Reading an acidic helix: a nanobody against ribosomal protein L29

Some protein surfaces offer a binder a greasy pocket. This one offers a helix studded with acids, with a large tryptophan among them, running into a loop that carries positive charge. A binder here has to satisfy two opposite kinds of charge and still find enough nonpolar surface to hold on to. The target is 50S ribosomal protein L29 from Xanthobacter, a component of the large ribosomal subunit, and the binder is a nanobody. Every structure and every verdict below is computed: it reflects a model's view of the interface, not a laboratory measurement.

The target sequence: MTVSLRHQAEEAELDLMEYRDWIEILSGTQDEKARRTPEQLANMRIRLGRKEAIAETLGRLADRADARRAAEQGSTAA

The starting nanobody: QVQLVESGGGLVQAGGSLRLSCAASGRTLSRFDVGWFRQAPGKEREIVGAIRAIDGSTYYADSVRGRVTISRDYAQNTVYLQMNSLKPEDTAVYYCAAVPPFPEDLVLIPDVYKYWGQGTQVTVSS

Here is the predicted structure of the unmutated complex.
């Protein structure tokens, strides 16, 4: 089973967006069951930074792979 | 980053049935918990039911239990609310809402829902 770099980058971006949503939701809610302490939110923001780095790295790798593929198509078409 | 559009509302006689649709664009609903809510004039918004992304499990409010079913069609990126045996007190604007699943079960808490549709009116005449 083959998972392309573009697919991996898309999955990392989805994971990142979901985590951003959760930080926003949990920091803004008044509901006692959903509320988080400042320490819990700080820990989530540290994890967010890690997810941002992963998504950025995979995005760059996927962009390079796409550019290499596009250059190969232009070369064979000429 | 997801847009939700409800449809299928209208005027129906008491005892009748109606199926509401919640169509999503931008992102697939397979990665979202989806809740159906309603708001009658002069009343607070209340949950009708929800479906969890992780296992498809459903919750229904006591006021509608046995009369509604939530289902989903991932190919159409749509969640449905089937309502049967409708009563005049079911008259309301119905909304769908979505949120990525959280490890804790928060699906019943309106405050956690981030993406909301604009609503569809259901009117049940006696």
């Amino acid at each position: 089973m083959t998972v392309s770099l573009r697919h991996q980058a898309e999955e990392a971006e989805l994971d990142l967006m979901e985590y951003r949503d959760w930080i926003e939701i949990l920091s803004g809610t008044q509901d006692e069951k959903a509320r988080r302490t400042p320490e819990q939110l700080a820990n989530m923001r540290i994890r967010l930074g890690r997810k941002e780095a992963i998504a950025e790295t995979l995005g760059r790798l996927a962009d390079r792979a796409d550019a290499r593929r596009a250059a190969e198509q232009g070369s064979t078409a000429a | 980053q997801v847009q939700l559009v409800e449809s299928g509302g209208g005027l129906v006689q008491a005892g009748g049935s109606l199926r509401l649709s919640c169509a999503a664009s931008g992102r697939t609903l397979s990665r979202f918990d989806v809740g159906w809510f309603r708001q009658a004039p002069g009343k607070e918004r209340e949950i009708v039911g929800a479906i969890r992304a992780i296992d498809g499990s459903t919750y229904y409010a006591d006021s509608v239990r046995g009369r509604v079913t939530i289902s989903r069609d991932y190919a159409q990126n749509t969640v449905y609310l089937q309502m049967n045996s409708l009563k005049p007190e079911d008259t309301a604007v119905y909304y769908c809402a979505a949120v990525p699943p959280f490890p804790e079960d928060l699906v019943l808490i309106p405050d956690v829902y981030k993406y909301w549709g604009q609503g569809t009116q259901v009117t049940v005449s006696s």

Residues are numbered sequentially along each chain, so the nanobody numbers are not from an antibody scheme. On the target, the acids are E11, D15, E18, D21 and E24, and W22 sits among them with L14, I25 and L26 close by in the sequence. The loop adds T29, Q30, D31, K33, A34 and R36. The nanobody meets this surface with two loops. In CDR1, R27 and R31 form salt bridges with the acids. The long CDR3 supplies the rest: V99, P100 and F102 lie against the helix, E104 pairs with R36, and D111, V112, K114 and Y115 reach the stretch from D21 to T29.

The first mutant carries F102W and L106Y, both in CDR3. Relative to the parent, here the starting design, it is predicted to bind better. F102 touches the target's W22 and L26; W102 touches those and also Y19 and M44. L106 makes only marginal contact, whereas Y106 rests on W22 and A34 and hydrogen-bonds to R36 and to the backbone of K33. Larger aromatic surface at both positions plausibly helps, but the pair can't be split. The double mutant becomes the parent.

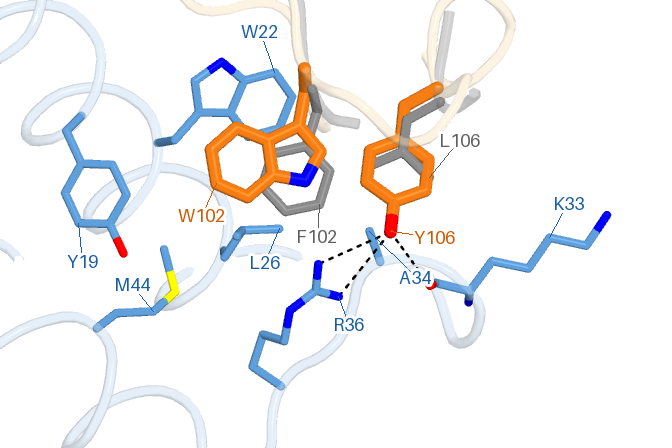
F102W and L106Y, with the old side chains in gray, the new ones in orange and target residues including Y19, W22, K33, R36 and M44 in blue. Here and below, any dashes link polar atoms that lie close in one sampled model; some don't hold up in repeat predictions, and the text doesn't count them.

Next is W102R. Predicted binding of the target by this binder deteriorates after the mutation. W102 spans Y19, W22, L26 and M44 on the target, while R102 keeps only W22 and brings its positive charge close to R36, which is also positive. Lost nonpolar contact and like-charge repulsion are the likely reasons. The parent keeps W102.

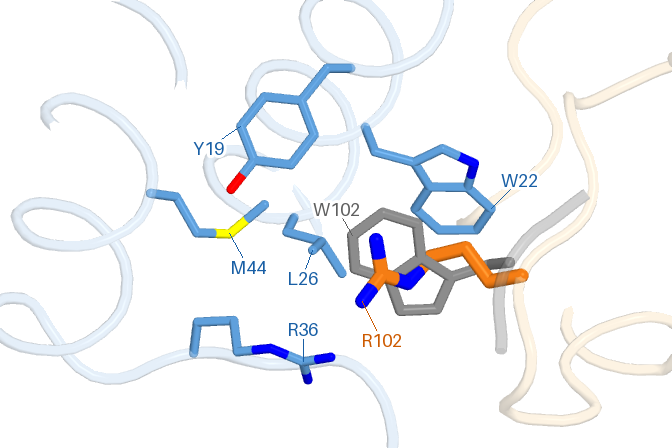
W102R, shown with target residues Y19, W22, L26, R36 and M44.

Y106A and D111E come together in the next mutant. Think of the pair as a severe downgrade to predicted binding. In the parent, Y106 lies on W22 and A34 and hydrogen-bonds to R36 and the K33 backbone, while the D111 side chain hydrogen-bonds to the backbone of Q30. The model can't settle where A106 or E111 goes. Alanine is too small to replace what tyrosine offers, which may be part of the problem, but the two mutations aren't separated here. Neither is kept.

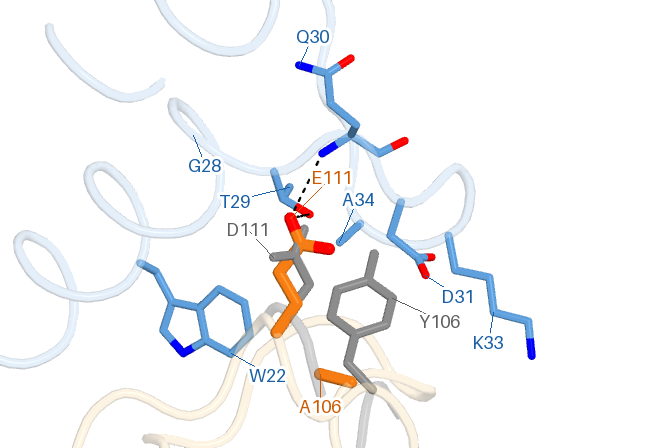
Y106A and D111E, shown with target residues including W22, T29, Q30, K33 and A34.

Y106R changes that same tyrosine alone. Relative to the parent, this mutant is predicted to bind far worse. Y106 has its contacts with W22, A34, K33 and R36 to lose, and the prediction gives no reliable position for R106. The target's K33 and R36 are both positive, so a third positive charge arriving beside them is a plausible source of trouble. The parent stays as it was.

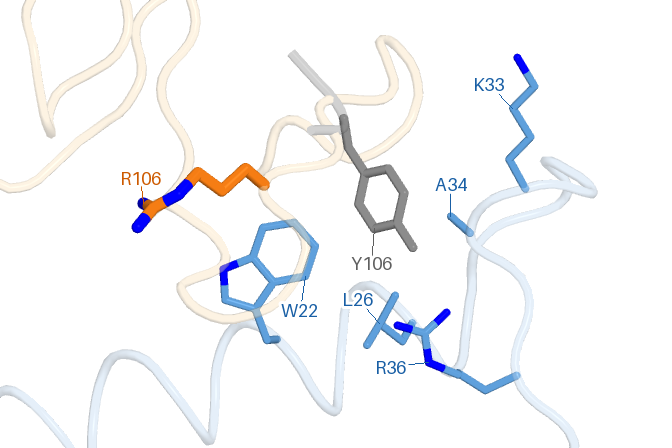
Y106R, laid onto the parent's pose, with target residues W22, L26, K33, A34 and R36.

D111L is also a single mutation. Predicted binding deteriorates after it, plainly though not drastically. D111 sits late in CDR3, where its side chain hydrogen-bonds to the backbone of Q30 in the target's loop. Leucine has no polar group to make that bond, which probably explains the drop, although the model doesn't place L111 with any certainty. D111 remains in the parent.

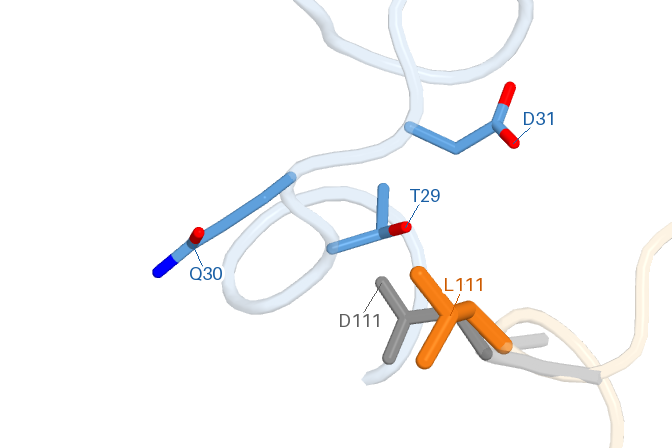
D111L, shown with target residues T29, Q30 and D31.

V99I is a small change at the start of the CDR3 contact region. Think of it as an upgrade to predicted binding. V99 lies against the target's W22, and I99 does the same with one more carbon. Nearby, P101 gains contact with E18. The slightly larger nonpolar side chain may simply fill the space beside W22 better; the listed contacts barely change, so that is a modest inference. V99I is carried forward.

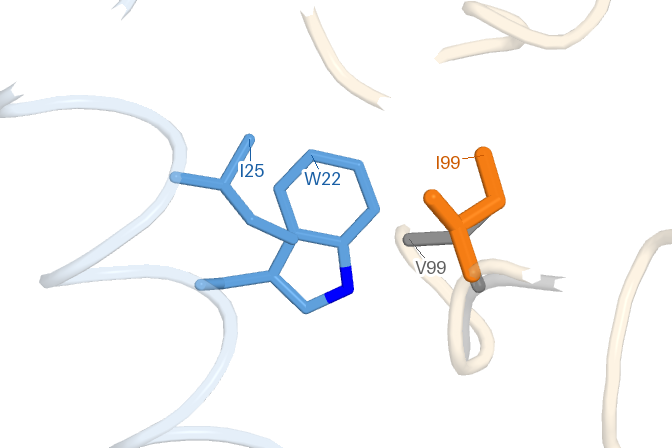
V99I, shown with target residues W22 and I25.

The next mutant combines R27F in CDR1 with P100T in CDR3. Relative to the parent, it is expected to bind far worse. R27 touches M17 and forms a salt bridge with D21; F27 holds no lasting contact with the target. P100 covers E18, D21 and W22, whereas T100 keeps E18 and the backbone hydrogen bond to W22, and gains another hydrogen bond to W22. Losing a positive charge opposite an acid is a likely cost, but P100T may share the blame. The parent is unchanged.

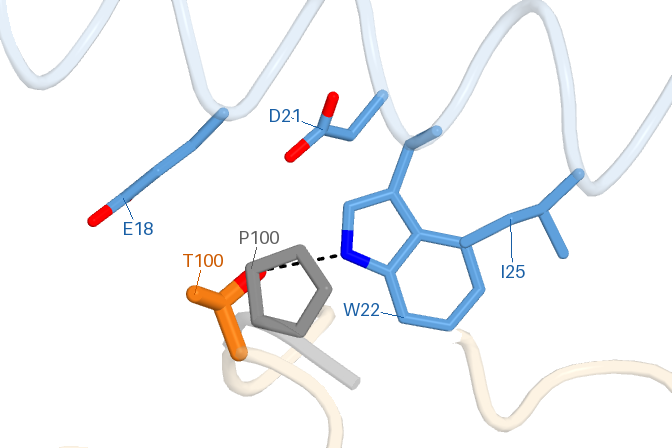
P100T, shown with target residues E18, D21, W22 and I25.

Y106D and Y115M arrive together. Predicted binding deteriorates sharply after the pair. Y106 has the contacts already described, and Y115, near the end of CDR3, touches D21 and hydrogen-bonds to it. Neither D106 nor M115 gets a dependable position. An acid at 106 might look suited to nearby K33 and R36, but it gives up the tyrosine's aromatic surface, and methionine can't hydrogen-bond to D21 as tyrosine does. Which loss matters more is unresolved, and both tyrosines stay.

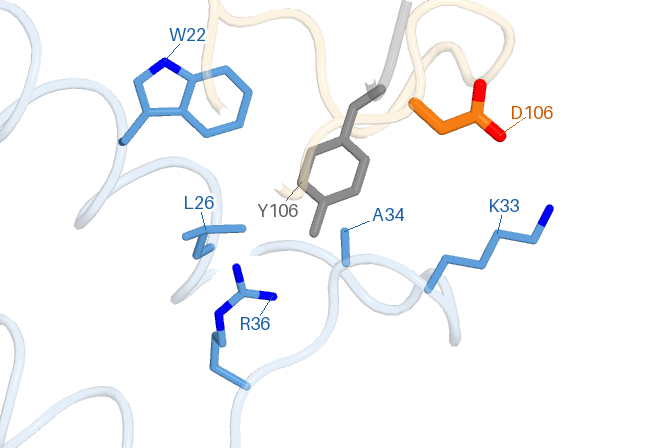
Y106D, laid onto the parent's pose, with target residues W22, L26, K33, A34 and R36.

P100E stands alone. Think of it as a severe downgrade to predicted binding. P100 rests against the target's E18, D21 and W22, and its backbone hydrogen-bonds to W22. The model finds no trustworthy placement for E100. Two of the three neighbors are acids, so adding a negative charge here probably invites repulsion. P100 stays in the parent.

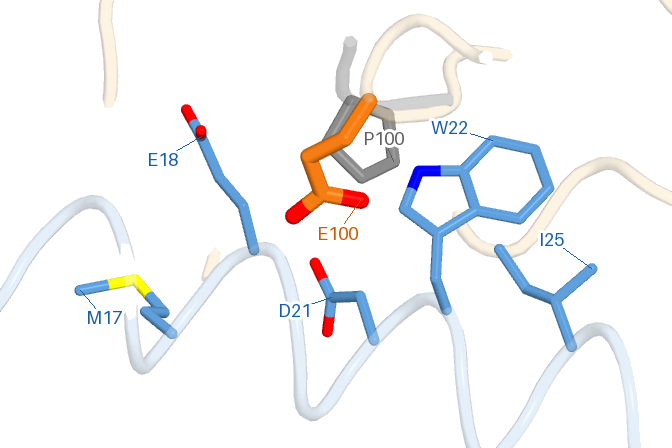
P100E, laid onto the parent's pose, with target residues M17, E18, D21, W22 and I25.

W102G removes the side chain of the large CDR3 aromatic. Relative to the parent, this mutant is predicted to bind far worse. W102 reaches Y19, W22, L26 and M44; G102 grazes W22 and little else. P103 picks up contact with W22, but Y106 loses its hydrogen bond to the K33 backbone. Glycine has no side chain with which to cover this nonpolar patch, the likeliest reason for the fall. W102 is retained.

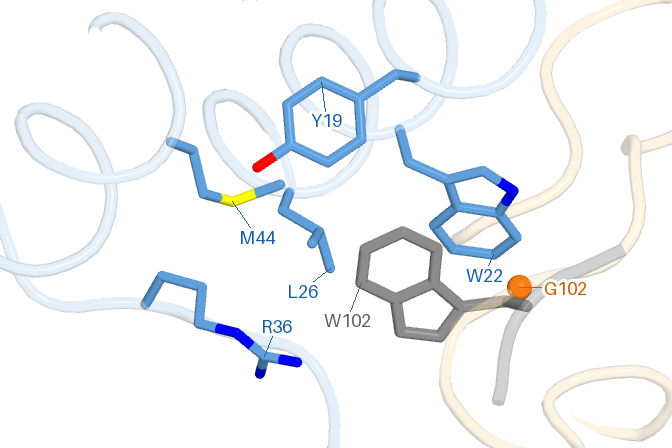
W102G, shown with target residues Y19, W22, L26, R36 and M44.

R27L and D111N change one residue in each loop. Predicted binding deteriorates sharply after the pair. R27 forms its salt bridge with D21, while D111 touches T29 and hydrogen-bonds to T29 and to the Q30 backbone. Neither L27 nor N111 is placed reliably. Leucine can't replace arginine's charge, a probable cost. Asparagine is still polar, so the contacts alone don't show how much it contributes. The parent carries on unaltered.

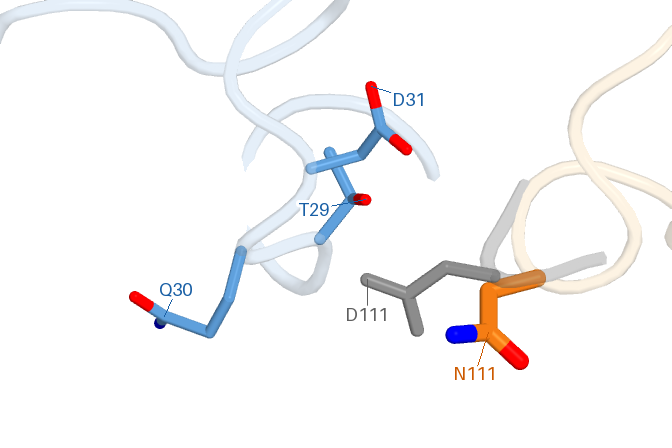
D111N, shown with target residues T29, Q30 and D31.

R27T and R31S take both arginines out of CDR1. Think of the pair as a severe downgrade to predicted binding. In the parent, R27 bridges to D21 and touches M17, while R31 bridges to E18 and touches L14. T27 and S31 keep no stable contact with the target. Two small neutral residues facing an acidic helix give up both charge pairings, which probably accounts for much of the drop, though not in known shares. Both arginines remain.

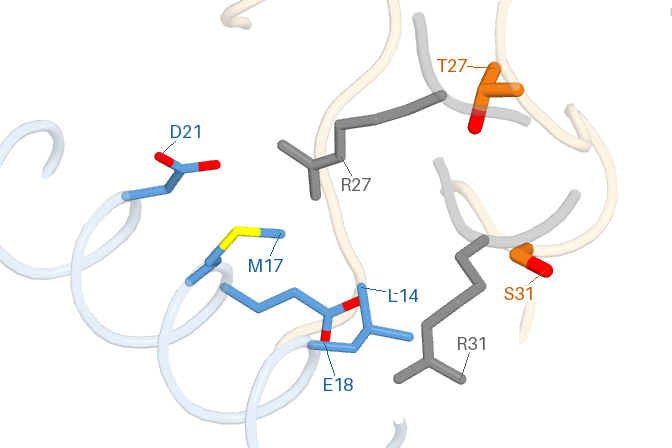
R27T and R31S, shown with target residues L14, M17, E18 and D21.

V112F enlarges a nonpolar CDR3 residue. Relative to the parent, it is expected to bind far worse. V112 lies against the target's I25, and F112 has no position the model trusts. Phenylalanine is just as nonpolar but much bulkier, so the site may lack room for it; the contacts themselves don't show a clash. V112 stays.

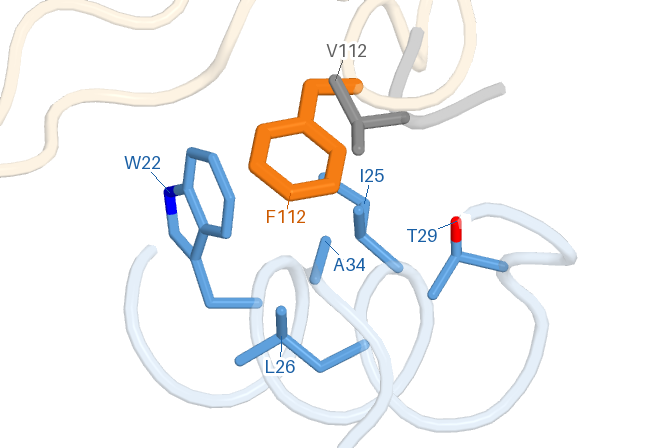
V112F, shown with target residues W22, I25, L26, T29 and A34.

P100V joins D111L, a mutation already seen alone. Predicted binding deteriorates sharply after the pair. P100 covers E18, D21 and W22, and D111 hydrogen-bonds to T29 and the Q30 backbone. The model commits to no position for V100 or L111. Leucine again lacks the polar group D111 uses, a likely part of the loss. P100V has no isolated result, so its share is open. The parent keeps both original residues.

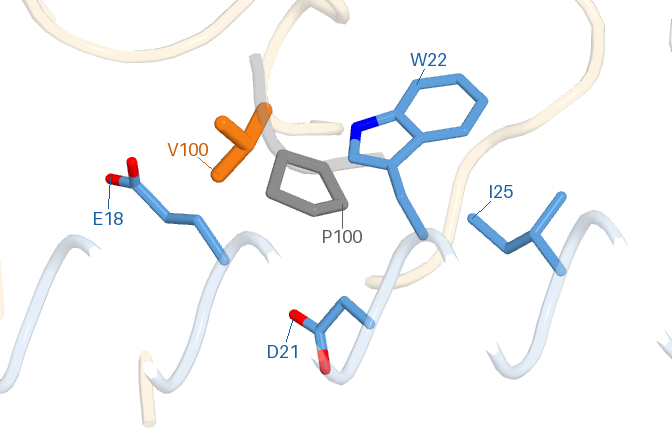
P100V, shown with target residues E18, D21, W22 and I25.

P100I and Y106H form the next mutant. Think of the pair as a severe downgrade to predicted binding. P100 and Y106 both touch W22, the first also reaching E18 and D21, the second A34, K33 and R36. I100 and H106 are both left without a dependable placement. Histidine is aromatic and polar but smaller than tyrosine, so it may not span the same neighbors; P100I could equally be responsible. Neither goes forward.

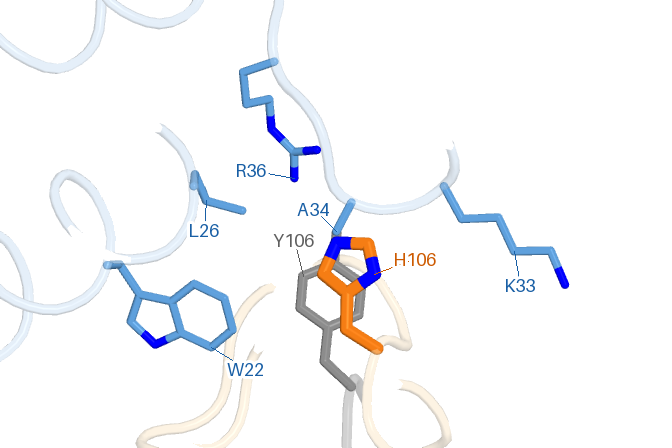
Y106H, shown with target residues W22, L26, K33, A34 and R36.

I109P sits further along CDR3. Relative to the parent, this mutant is predicted to bind far worse. I109 touches only D31 on the target, and P109 isn't placed with confidence. One modest contact hardly explains so large a fall. Proline restricts the backbone, so a disturbed loop shape is a reasonable guess, but the contacts don't confirm it. I109 is kept.

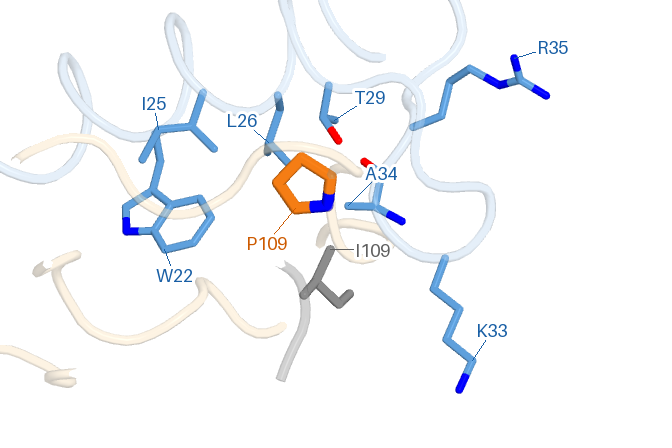
I109P, laid onto the parent's pose, with target residues including W22, I25, T29, K33 and A34.

W102I puts an aliphatic side chain where the tryptophan was. Predicted binding deteriorates sharply after the mutation. I102 still touches W22 but loses Y19, L26 and M44. Elsewhere, R27 loses its salt bridge with D21, and P100 no longer rests on W22. Isoleucine is nonpolar but too small to cover what tryptophan covers, which probably matters most. W102 stays in the parent.

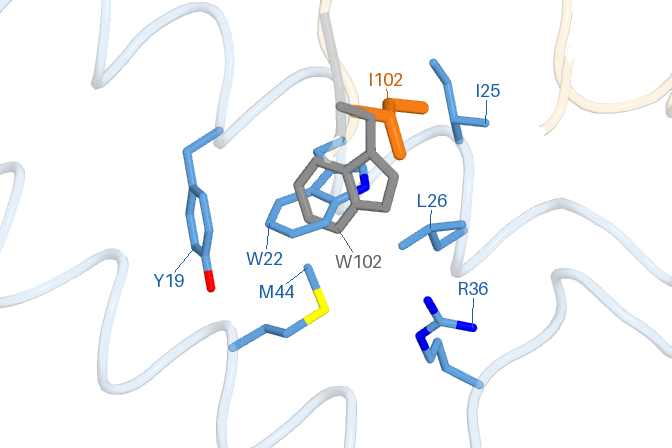
W102I, shown with target residues Y19, W22, I25, L26, R36 and M44.

T28A in CDR1 comes with P101A in CDR3. Think of the pair as an upgrade to predicted binding. Neither T28 nor A28 has a steady contact with the target. P101 touches E18 and its backbone hydrogen-bonds to W22, whereas A101 only skims W22. Elsewhere, R31 adds a salt bridge with E11 and I99 reaches I25, but Y106 loses its bond to the K33 backbone. With gains and losses mixed, the contacts don't clearly explain the result, and neither mutation can claim it. Both are carried forward.

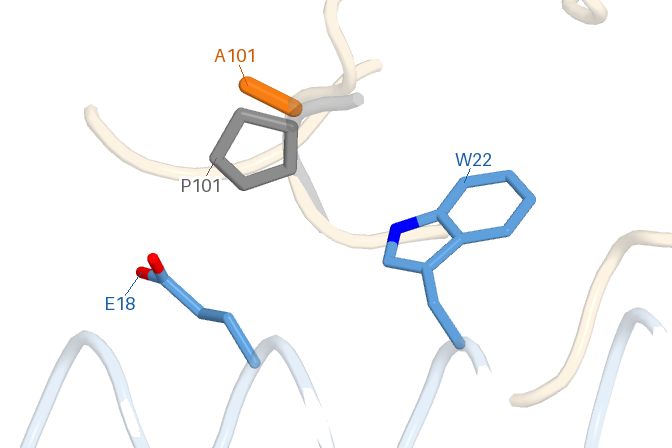
P101A, shown with target residues E18 and W22.

R27L and R31S again remove both CDR1 arginines, now from the updated parent. Relative to that parent, the mutant is expected to bind far worse. R27 bridges to D21, and R31 bridges to both E11 and E18 while touching L14. The model gives neither L27 nor S31 a reliable position. Neither replacement carries a charge to pair with those acids, the likely reason for the loss. The parent stands.

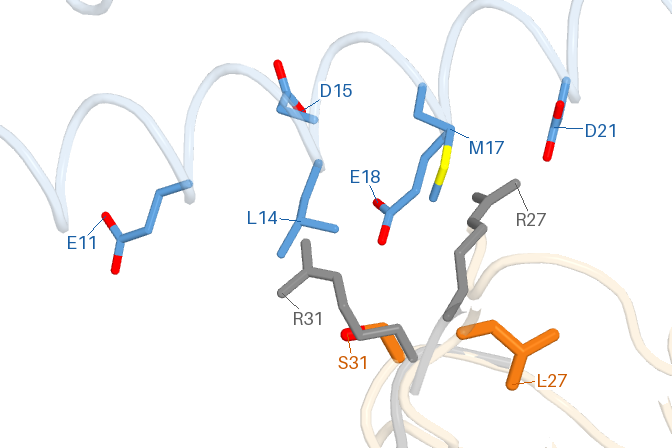
R27L and R31S, shown with target residues E11, L14, D15, M17, E18 and D21.

The best design overall is therefore the parent that carries T28A, V99I, P101A, F102W and L106Y. It is predicted to bind far better than the starting nanobody, and its modelled interface is a confident one.

The final nanobody: QVQLVESGGGLVQAGGSLRLSCAASGRALSRFDVGWFRQAPGKEREIVGAIRAIDGSTYYADSVRGRVTISRDYAQNTVYLQMNSLKPEDTAVYYCAAIPAWPEDYVLIPDVYKYWGQGTQVTVSS

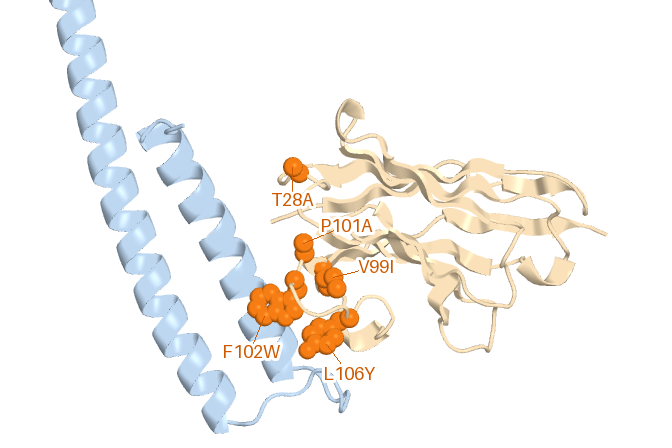
The whole final complex, with the target in pale blue, the nanobody in pale orange and the side chains that differ from the start as orange spheres.

What does this target want from a binder? The predictions favor positive charge facing the acidic helix. R27 and R31 pair with E11, E18 and D21, and every mutant that replaces R27, with or without R31, is predicted to fall far behind. R27 always changes in company, though, so its own weight is uncertain, and so is R31's. K114, which bridges to D21 and E24, fits the same pattern but is never changed.

Around W22, they favor a broad aromatic at 102. Arginine, glycine and isoleucine are each predicted to do worse there alone, so neither charge nor a smaller nonpolar group seems to be enough. Tyrosine looks well suited to 106, where it meets W22, A34 and R36. Arginine alone is predicted to be much worse there; alanine, aspartate and histidine also appear in mutants predicted to be much weaker, but only alongside other changes. Isoleucine is favored over valine at 99.

At 100, keep proline: glutamate fails badly alone in the predictions, while threonine, valine and isoleucine are seen only in poor combinations. At 111, keep aspartate for its hydrogen bonds to T29 and Q30; leucine is predicted to be worse alone, and glutamate and asparagine remain unseparated from their partners. Avoid phenylalanine at 112 and proline at 109. E104 pairs with R36 and Y115 with D21, so both are sensible to keep, though E104 is untested and Y115 changes only in a pair. In short, the predictions favor positive charge toward the acids, aromatic breadth around W22, and restraint in the rest of CDR3.